User: The target is a RelE family toxin from a type II toxin-antitoxin system of Rothia nasimurium, and the binder is a nanobody. Both chains are numbered sequentially, with no antibody numbering scheme.

Target: MAYKVTLSRQAEKFLDRLLVGDRNSALDIHRALKELAENPRPIGSQKLEGSKNSYRIKVKVYRVLYRIDGDRIVVEVFKIGHRREVYRGL

Starting nanobody: EVQLQASGGGFVQPGGSLRLSCAASGSTSSLYAVGWFRQAPGKEREFVSAIIGFRPPFSYYADSVKGRFTISRDNSKNTVYLQMNSLRAEDTATYYCAPLEDLDDESEYDYWGQGTQVTVSS

Here is the predicted structure of the unmutated complex.
């Protein structure tokens, strides 16, 4: 059973802008999201330190931060950003 | 190669509505990531909206149209729609749809087709 992937408002706005500024990277991120639906802990996924169920994957210079809710079979992408900025405020 | 054809344009008064259609005549794989773009005379083609994926689809909008335009897909008809509400004079342009995965610098114009004219005028 595939996981449902949801995007926070921040993640959605980031991808809105990325589709204009770097379309190929936005498409790469979407391919990674499709893969998360089938396997929420792919090779290269790393648990965020100090978190219960938060993880990140890398797509080029970008990072996708997400939570796994196994009970509802949902992956919640709560932040997407450049590697230099994405961890600020966590 | 799949040709996407935009239709549904016309003349409308400010504040009016139109629904554009983007239909594929070939493989459905070209509908995974579909974008709407527009170009007014003397201006560069600009991004308007995109729909990516099927379960669930993700929808994206340029800031200038967010809240007024809605992109959707009807998989049974193999068609992507752009519902345009609260139209303004600055929305006047030729609108194009294209598969996002096939766009690049040299071939962008080969995939655009003729587009559909939207004119917002009192």
């Amino acid at each position: 059973m595939a996981y449902k992937v949801t995007l926070s408002r921040q993640a959605e706005k980031f991808l809105d802008r990325l589709l204009v500024g770097d379309r190929n990277s936005a498409l790469d991120i979407h391919r990674a999201l499709k893969e998360l639906a089938e396997n929420p802990r792919p090779i290269g996924s790393q648990k965020l330190e100090g978190s219960k169920n938060s993880y990140r994957i890398k797509v080029k210079v970008y990072r996708v931060l997400y939570r796994i809710d196994g009970d509802r079979i949902v992956v919640e992408v709560f932040k997407i950003g450049h590697r230099r900025e994405v961890y600020r405020g966590l | 190669e799949v040709q996407l054809q935009a239709s549904g344009g016309g003349f409308v008064q400010p504040g009016g509505s139109l629904r554009l259609s983007c239909a594929a005549s070939g493989s459905t794989s070209s509908l995974y990531a579909v974008g709407w773009f527009r170009q007014a005379p003397g201006k560069e083609r600009e991004f308007v909206s995109a729909i990516i994926g099927f379960r669930p689809p993700f929808s994206y909008y340029a800031d200038s149209v967010k809240g007024r335009f809605t992109i959707s897909r009807d998989n049974s008809k193999n068609t992507v729609y752009l519902q345009m509400n609260s139209l303004r004079a600055e929305d006047t342009a030729t609108y194009y749809c294209a598969p996002l995965e096939d766009l690049d610098d040299e071939s962008e114009y080969d995939y655009w087709g003729q587009g559909t004219q939207v004119t917002v005028s009192s």

Structures and binding effects alike are computed, from a model's own scoring of the interface; nothing here is measured. The first mutant is p.Asp102Lys, in CDR3. If it went into the binder, would the complex with the target be more or less stable?

Expert: More stable, by a large predicted margin, so p.Asp102Lys is carried forward and this mutant becomes the incumbent. The contacts don't really explain the size of the effect. Neither Asp102 nor Lys102 steadily touches the target. The one new contact is next door, where the binder's Glu101, already salt-bridged to the target's Arg31, now also rests against Leu27. Lys102 may ease the crowding of negative charge in this acidic loop, but that is only an inference.

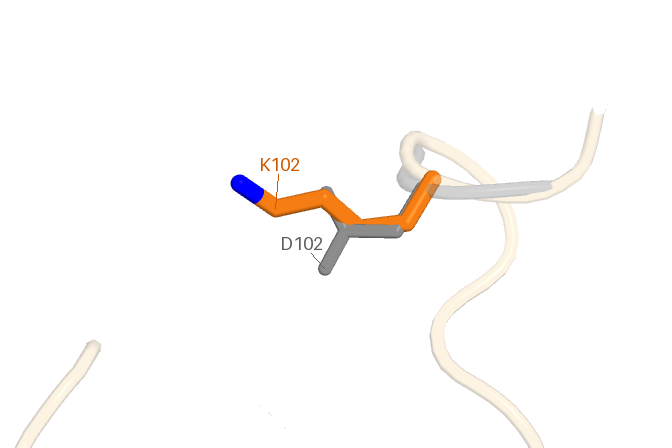
Close-up of p.Asp102Lys, with the old side chain in gray and the new one in orange; no target residue (blue) is close enough to be drawn. Here and below, any dashes link polar atoms that lie close in one sampled model; the description keeps to bonds found in a majority of the models.

User: Next, on that incumbent, comes p.Tyr32Phe/Asp104Ser, one mutation in CDR1 and one in CDR3. Gain, loss or no change?

Expert: A predicted gain, a plain one, and both mutations are carried forward. Tyr32's side chain hydrogen-bonds to the backbone of the target's His30. Phe32 gives that up and lies against His30 and Arg31 instead. Residue 104 has only a glancing contact with the target's Arg23, as Asp or as Ser. The binder's Phe47 also gains Leu19. A ring without a hydroxyl may suit residue 32's surroundings, but the two mutations came together, so neither can be credited alone.

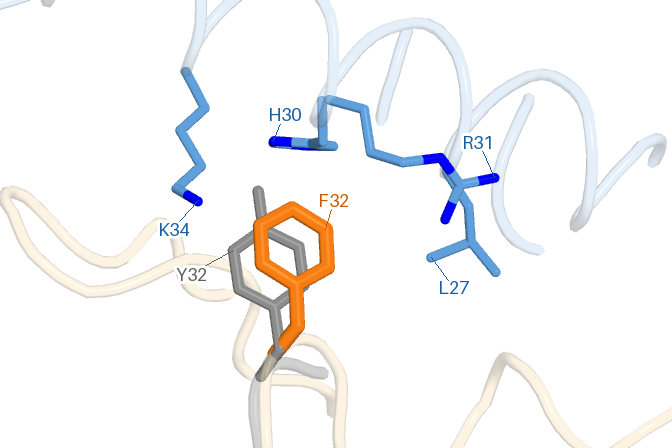
Close-up of p.Tyr32Phe beside the target's Leu27, His30, Arg31 and Lys34.

User: Now p.Pro56Ile/Leu103Pro, in CDR2 and CDR3. Does it make the binder–target association less stable?

Expert: Yes, much less stable in the prediction, and the incumbent stays. Before the change, Pro56 just grazes the target's Val5, while Leu103 lies against Arg23. The model gives no trustworthy placement for this mutant, so its new contacts can't be read. Proline stiffens a backbone, which may not suit the CDR3 loop, but the pair leaves the blame unassigned.

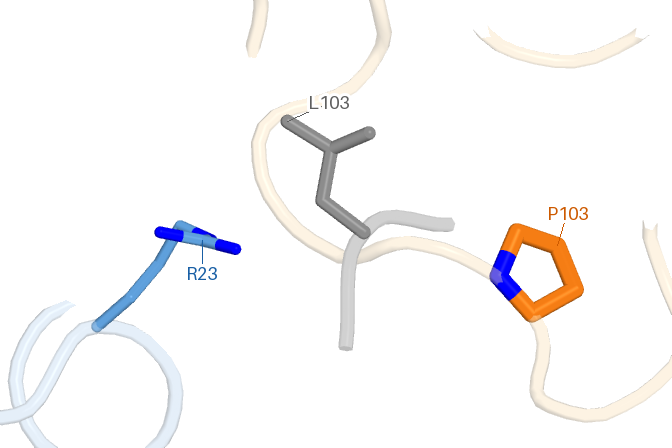
Close-up of p.Leu103Pro near the target's Arg23, with the mutant laid onto the earlier design's pose.

User: For a report I need a short answer: what is the expected effect of p.Phe32Tyr/Leu103Trp on binding?

Expert: It is expected to diminish binding strongly, and the incumbent is kept. Phe32 covers the target's His30 and Arg31, and Leu103 covers Arg23; once both are changed, the predicted pose is too uncertain to show what replaces those contacts. Trp is much bulkier than Leu and may not fit at 103. Still, Tyr32 returns in the same mutant, so the two effects can't be separated.

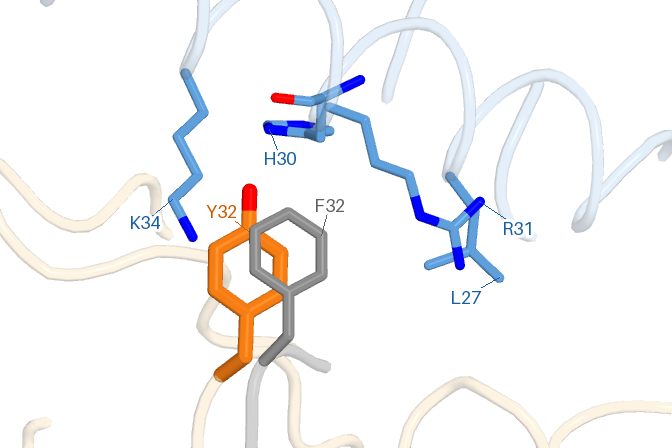
Close-up of p.Phe32Tyr beside the target's Leu27, His30, Arg31 and Lys34.

User: Is binding to the target worse or better with p.Phe58Trp, in CDR2?

Expert: Worse, by a plain predicted margin, so Phe58 stays. Phe58 sits against the target's Val5, Leu7 and His30. Trp58 keeps all three and adds Leu33, so a count of neighbors would have suggested the opposite. Perhaps the larger ring system costs more in fit than the extra contact returns.

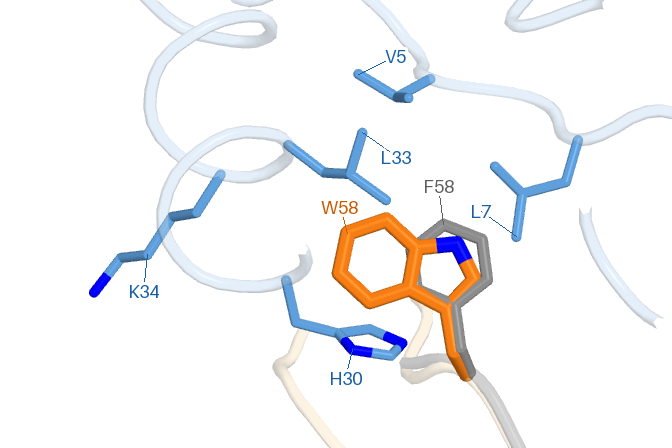
Close-up of p.Phe58Trp beside the target's Val5, Leu7, His30, Leu33 and Lys34.

User: If p.Phe32Leu/Phe58Leu went into the incumbent, would the complex be more or less stable?

Expert: Less stable, with a large predicted drop, and neither mutation is kept. Phe32 lies on the target's His30 and Arg31, and Phe58 on Val5, Leu7 and His30. The mutant has no reliable pose from which to read new contacts. Leu is greasy but has no aromatic ring, which may matter beside His30, a residue both Phe side chains touch. This pair can't show which loss weighs more.

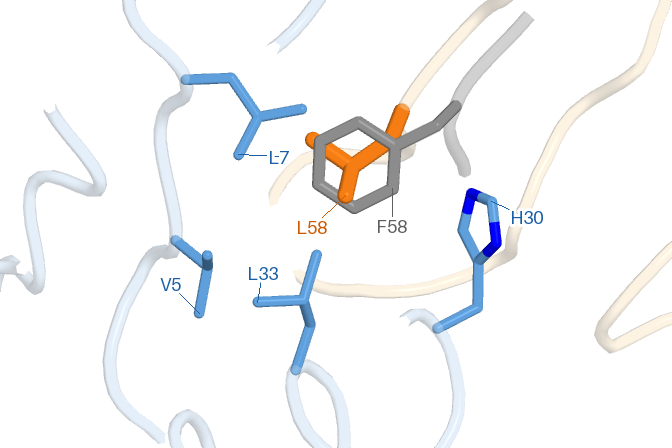
Close-up of p.Phe58Leu beside the target's Val5, Leu7, His30 and Leu33.

User: Gain, loss or no change from p.Ser107Asn, in CDR3?

Expert: No real change is predicted, and the incumbent stays as it was. Neither Ser107 nor Asn107 has a steady contact with the target. Swapping one small, uncharged polar side chain for another away from the interface would be expected to matter little.

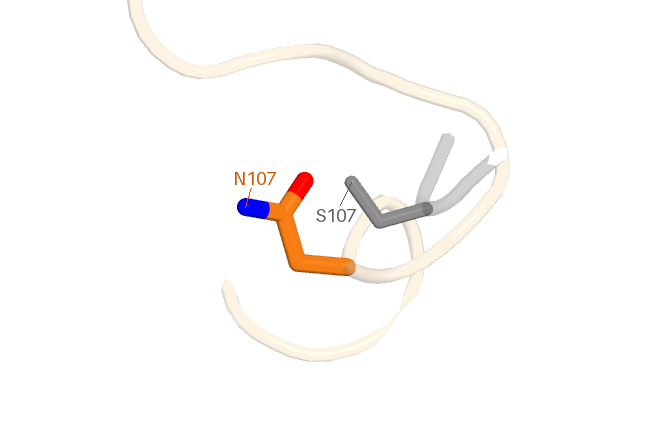
Close-up of p.Ser107Asn, with the old binder laid onto the new pose; no target residue is close enough to be drawn.

User: Does p.Pro57Gln/Ser107Asn, which adds a CDR2 mutation to that one, make the association less stable?

Expert: No, the association becomes more stable in the prediction, by a plain margin, and both mutations are carried forward. Residues 57 and 107 still don't steadily touch the target. The new contacts belong to their neighbors: the binder's Ile52 reaches Leu27, Pro56 reaches Lys34 and Phe58 reaches Leu33. Since p.Ser107Asn alone changes little, the gain seems to depend on p.Pro57Gln, perhaps because losing a rigid proline lets CDR2 settle differently.

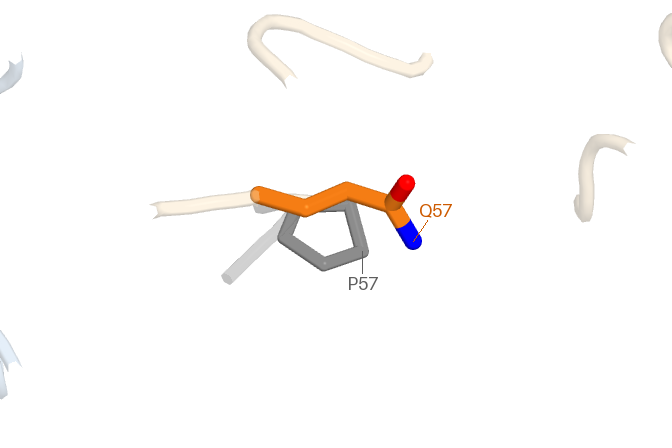
Close-up of p.Pro57Gln; no target residue is close enough to be drawn.

User: Again for the report, what is the expected effect of p.Phe32Leu alone on this new incumbent?

Expert: It is expected to diminish binding, plainly though not drastically, so Phe32 stays. Phe32 lies against the target's His30 and Arg31, and Leu32 holds no steady contact with either. The smaller, non-aromatic side chain probably covers too little here.

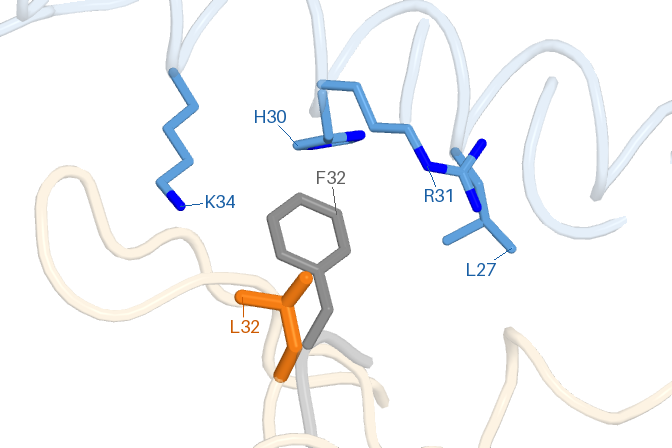
Close-up of p.Phe32Leu beside the target's Leu27, His30, Arg31 and Lys34.

User: And p.Phe58Leu alone: is binding worse or better?

Expert: Much worse, according to the prediction, and the incumbent holds. Phe58 touches the target's Val5, Leu7, His30 and Leu33; Leu58 keeps only His30. The damage spreads, as the binder's Phe47 loses Val20, Pro56 loses Lys34 and Leu100 loses Leu27. Leu seems too small to fill the space of the Phe ring.

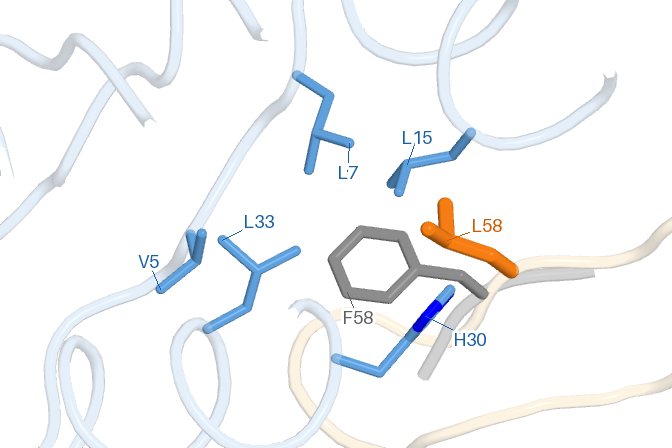
Close-up of p.Phe58Leu beside the target's Val5, Leu7, Leu15, His30 and Leu33.

User: If p.Ile52Val, also in CDR2, went into the binder, would the complex be more or less stable?

Expert: Less stable, by a plain predicted margin, so Ile52 remains. Ile52 touches the target's Leu19, Leu27 and His30, while Val52 keeps only His30. Elsewhere, Phe58 loses Val5 and Leu100 loses Leu27. Val is just one carbon smaller, and that carbon may be what reaches the two leucines.

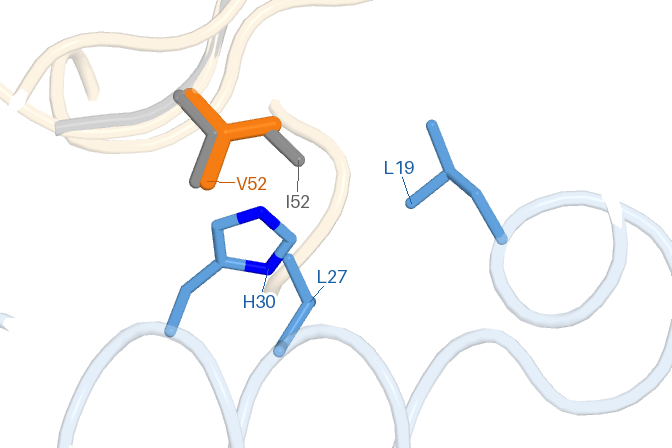
Close-up of p.Ile52Val beside the target's Leu19, Leu27 and His30.

User: Gain, loss or no change from p.Phe58Tyr?

Expert: A large predicted loss, and Phe58 stays. Tyr58 still touches the target's Leu7, His30 and Leu33 but gives up Val5. The binder's Ile52 also loses Leu27, and Pro56 loses Lys34. Tyr keeps the ring and adds a polar hydroxyl, which is probably unwelcome among these greasy residues.

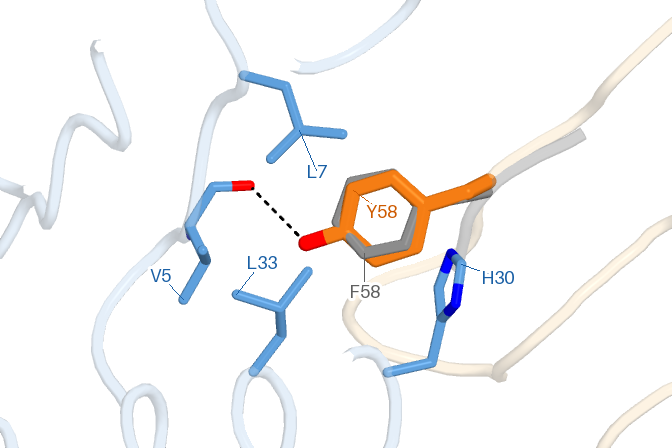
Close-up of p.Phe58Tyr beside the target's Val5, Leu7, His30 and Leu33.

User: Does p.Phe32Trp make the association less stable?

Expert: No, its predicted stability is about the same, and the incumbent is retained. Trp32 keeps the target's His30 and Arg31 and adds Leu27, while the binder's Phe47 loses Leu19. Either large aromatic seems to serve here.

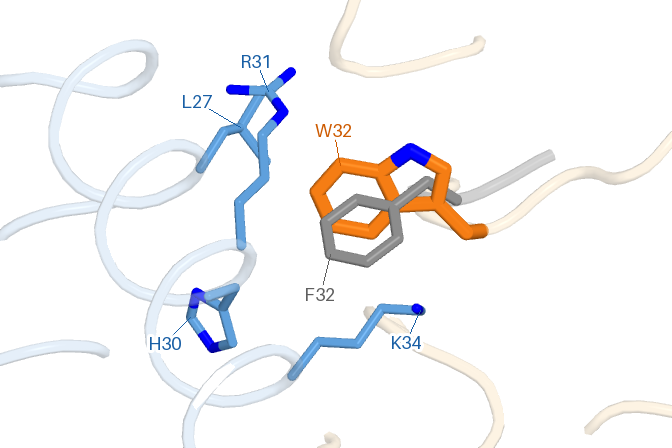
Close-up of p.Phe32Trp beside the target's Leu27, His30, Arg31 and Lys34.

User: What is the expected effect of p.Leu103Phe, in CDR3?

Expert: It is expected to diminish binding, by a plain margin, so Leu103 stays. Leu103 lies against the target's Arg23, and Phe103 has no steady contact there. The bulkier ring may simply not fit where Leu does.

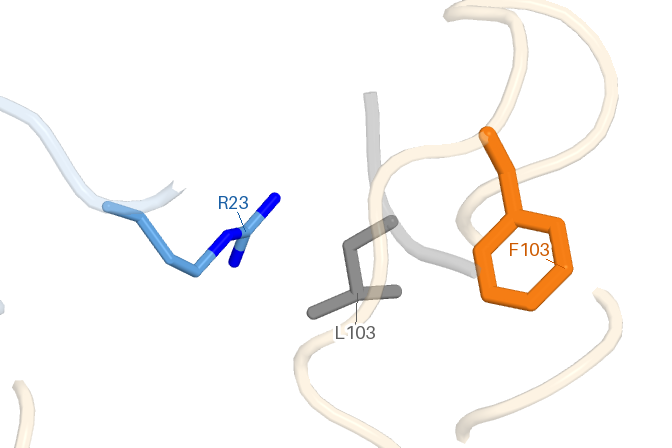
Close-up of p.Leu103Phe beside the target's Arg23.

User: Is binding worse or better with p.Leu100His, in the same loop?

Expert: Worse, plainly so in the prediction, and Leu100 is kept. Leu100 covers the target's Arg23 and Leu27. His100 holds Arg23, adds Leu19 and a hydrogen bond from its own backbone to Arg23, but loses Leu27. The neighboring Glu101 also loses its salt bridge with Arg31. A polar ring is likely a poorer partner for Leu27 than a greasy chain.

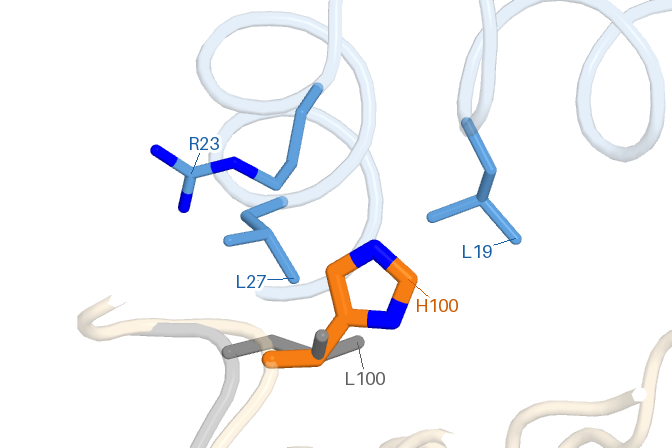
Close-up of p.Leu100His beside the target's Leu19, Arg23 and Leu27.

User: If p.Glu101Asp went in, would the complex be more or less stable?

Expert: About equally stable, as predicted, so the incumbent is unchanged. Glu101 rests on the target's Leu27 and forms a salt bridge with Arg31; Asp101, with the same charge on a shorter side chain, only brushes both. That weakening costs little in the prediction, and the contacts don't show what makes up for it.

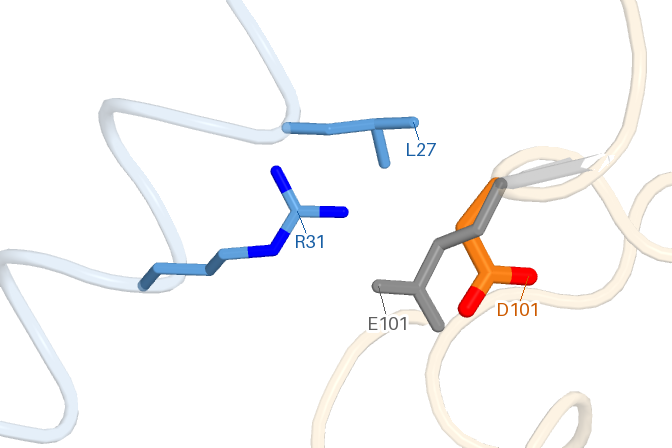
Close-up of p.Glu101Asp beside the target's Leu27 and Arg31.

User: Which design ends up best?

Expert: The incumbent carrying p.Tyr32Phe/Pro57Gln/Asp102Lys/Asp104Ser/Ser107Asn, predicted to bind far better than the starting nanobody.

Final nanobody: EVQLQASGGGFVQPGGSLRLSCAASGSTSSLFAVGWFRQAPGKEREFVSAIIGFRPQFSYYADSVKGRFTISRDNSKNTVYLQMNSLRAEDTATYYCAPLEKLSDENEYDYWGQGTQVTVSS

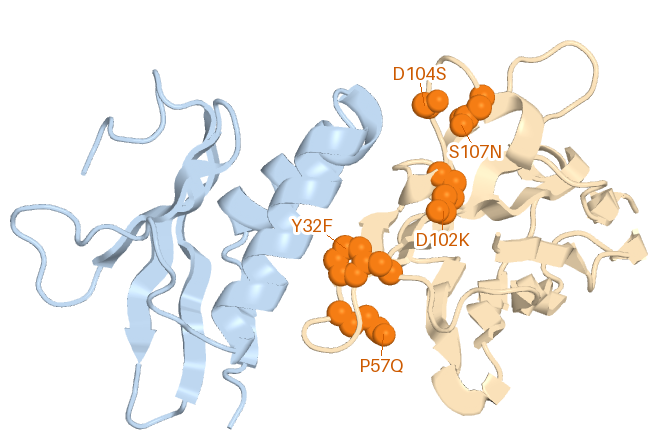
The whole final complex, with the target in pale blue, the binder in pale orange and the side chains that differ from the start as orange spheres.

User: So what does this target want from a binder?

Expert: The predictions favor a greasy, closely fitted surface over the target's Val5, Leu7, Leu19, Leu27, His30 and Leu33. Position 58 is the strictest: it favors Phe, with Trp worse and Leu and Tyr much worse. Position 52 favors Ile over the shorter Val. Position 32 favors a large aromatic, Phe or Trp, over Leu; Tyr is unsettled, because it was only ever exchanged alongside another mutation.

In CDR3, Leu is favored at 100 over His, and at 103 over Phe. Pro and Trp at 103 appear only in pairs that fare badly, so their own effects stay open. An acidic residue at 101 faces Arg31, but a strong salt bridge there doesn't seem essential. In the framework, Phe47, Tyr60 and Lys66 also touch the target, Lys66 through a salt bridge with Asp16, though none of them was varied.

Positions off the interface can matter too: Lys102 brings a large predicted gain, and Gln57 seems to bring one alongside Asn107, both without steady contacts of their own. What the predictions advise against is trimming or adding polarity at the greasy contacts, and assuming that more bulk or more contacts must mean tighter binding.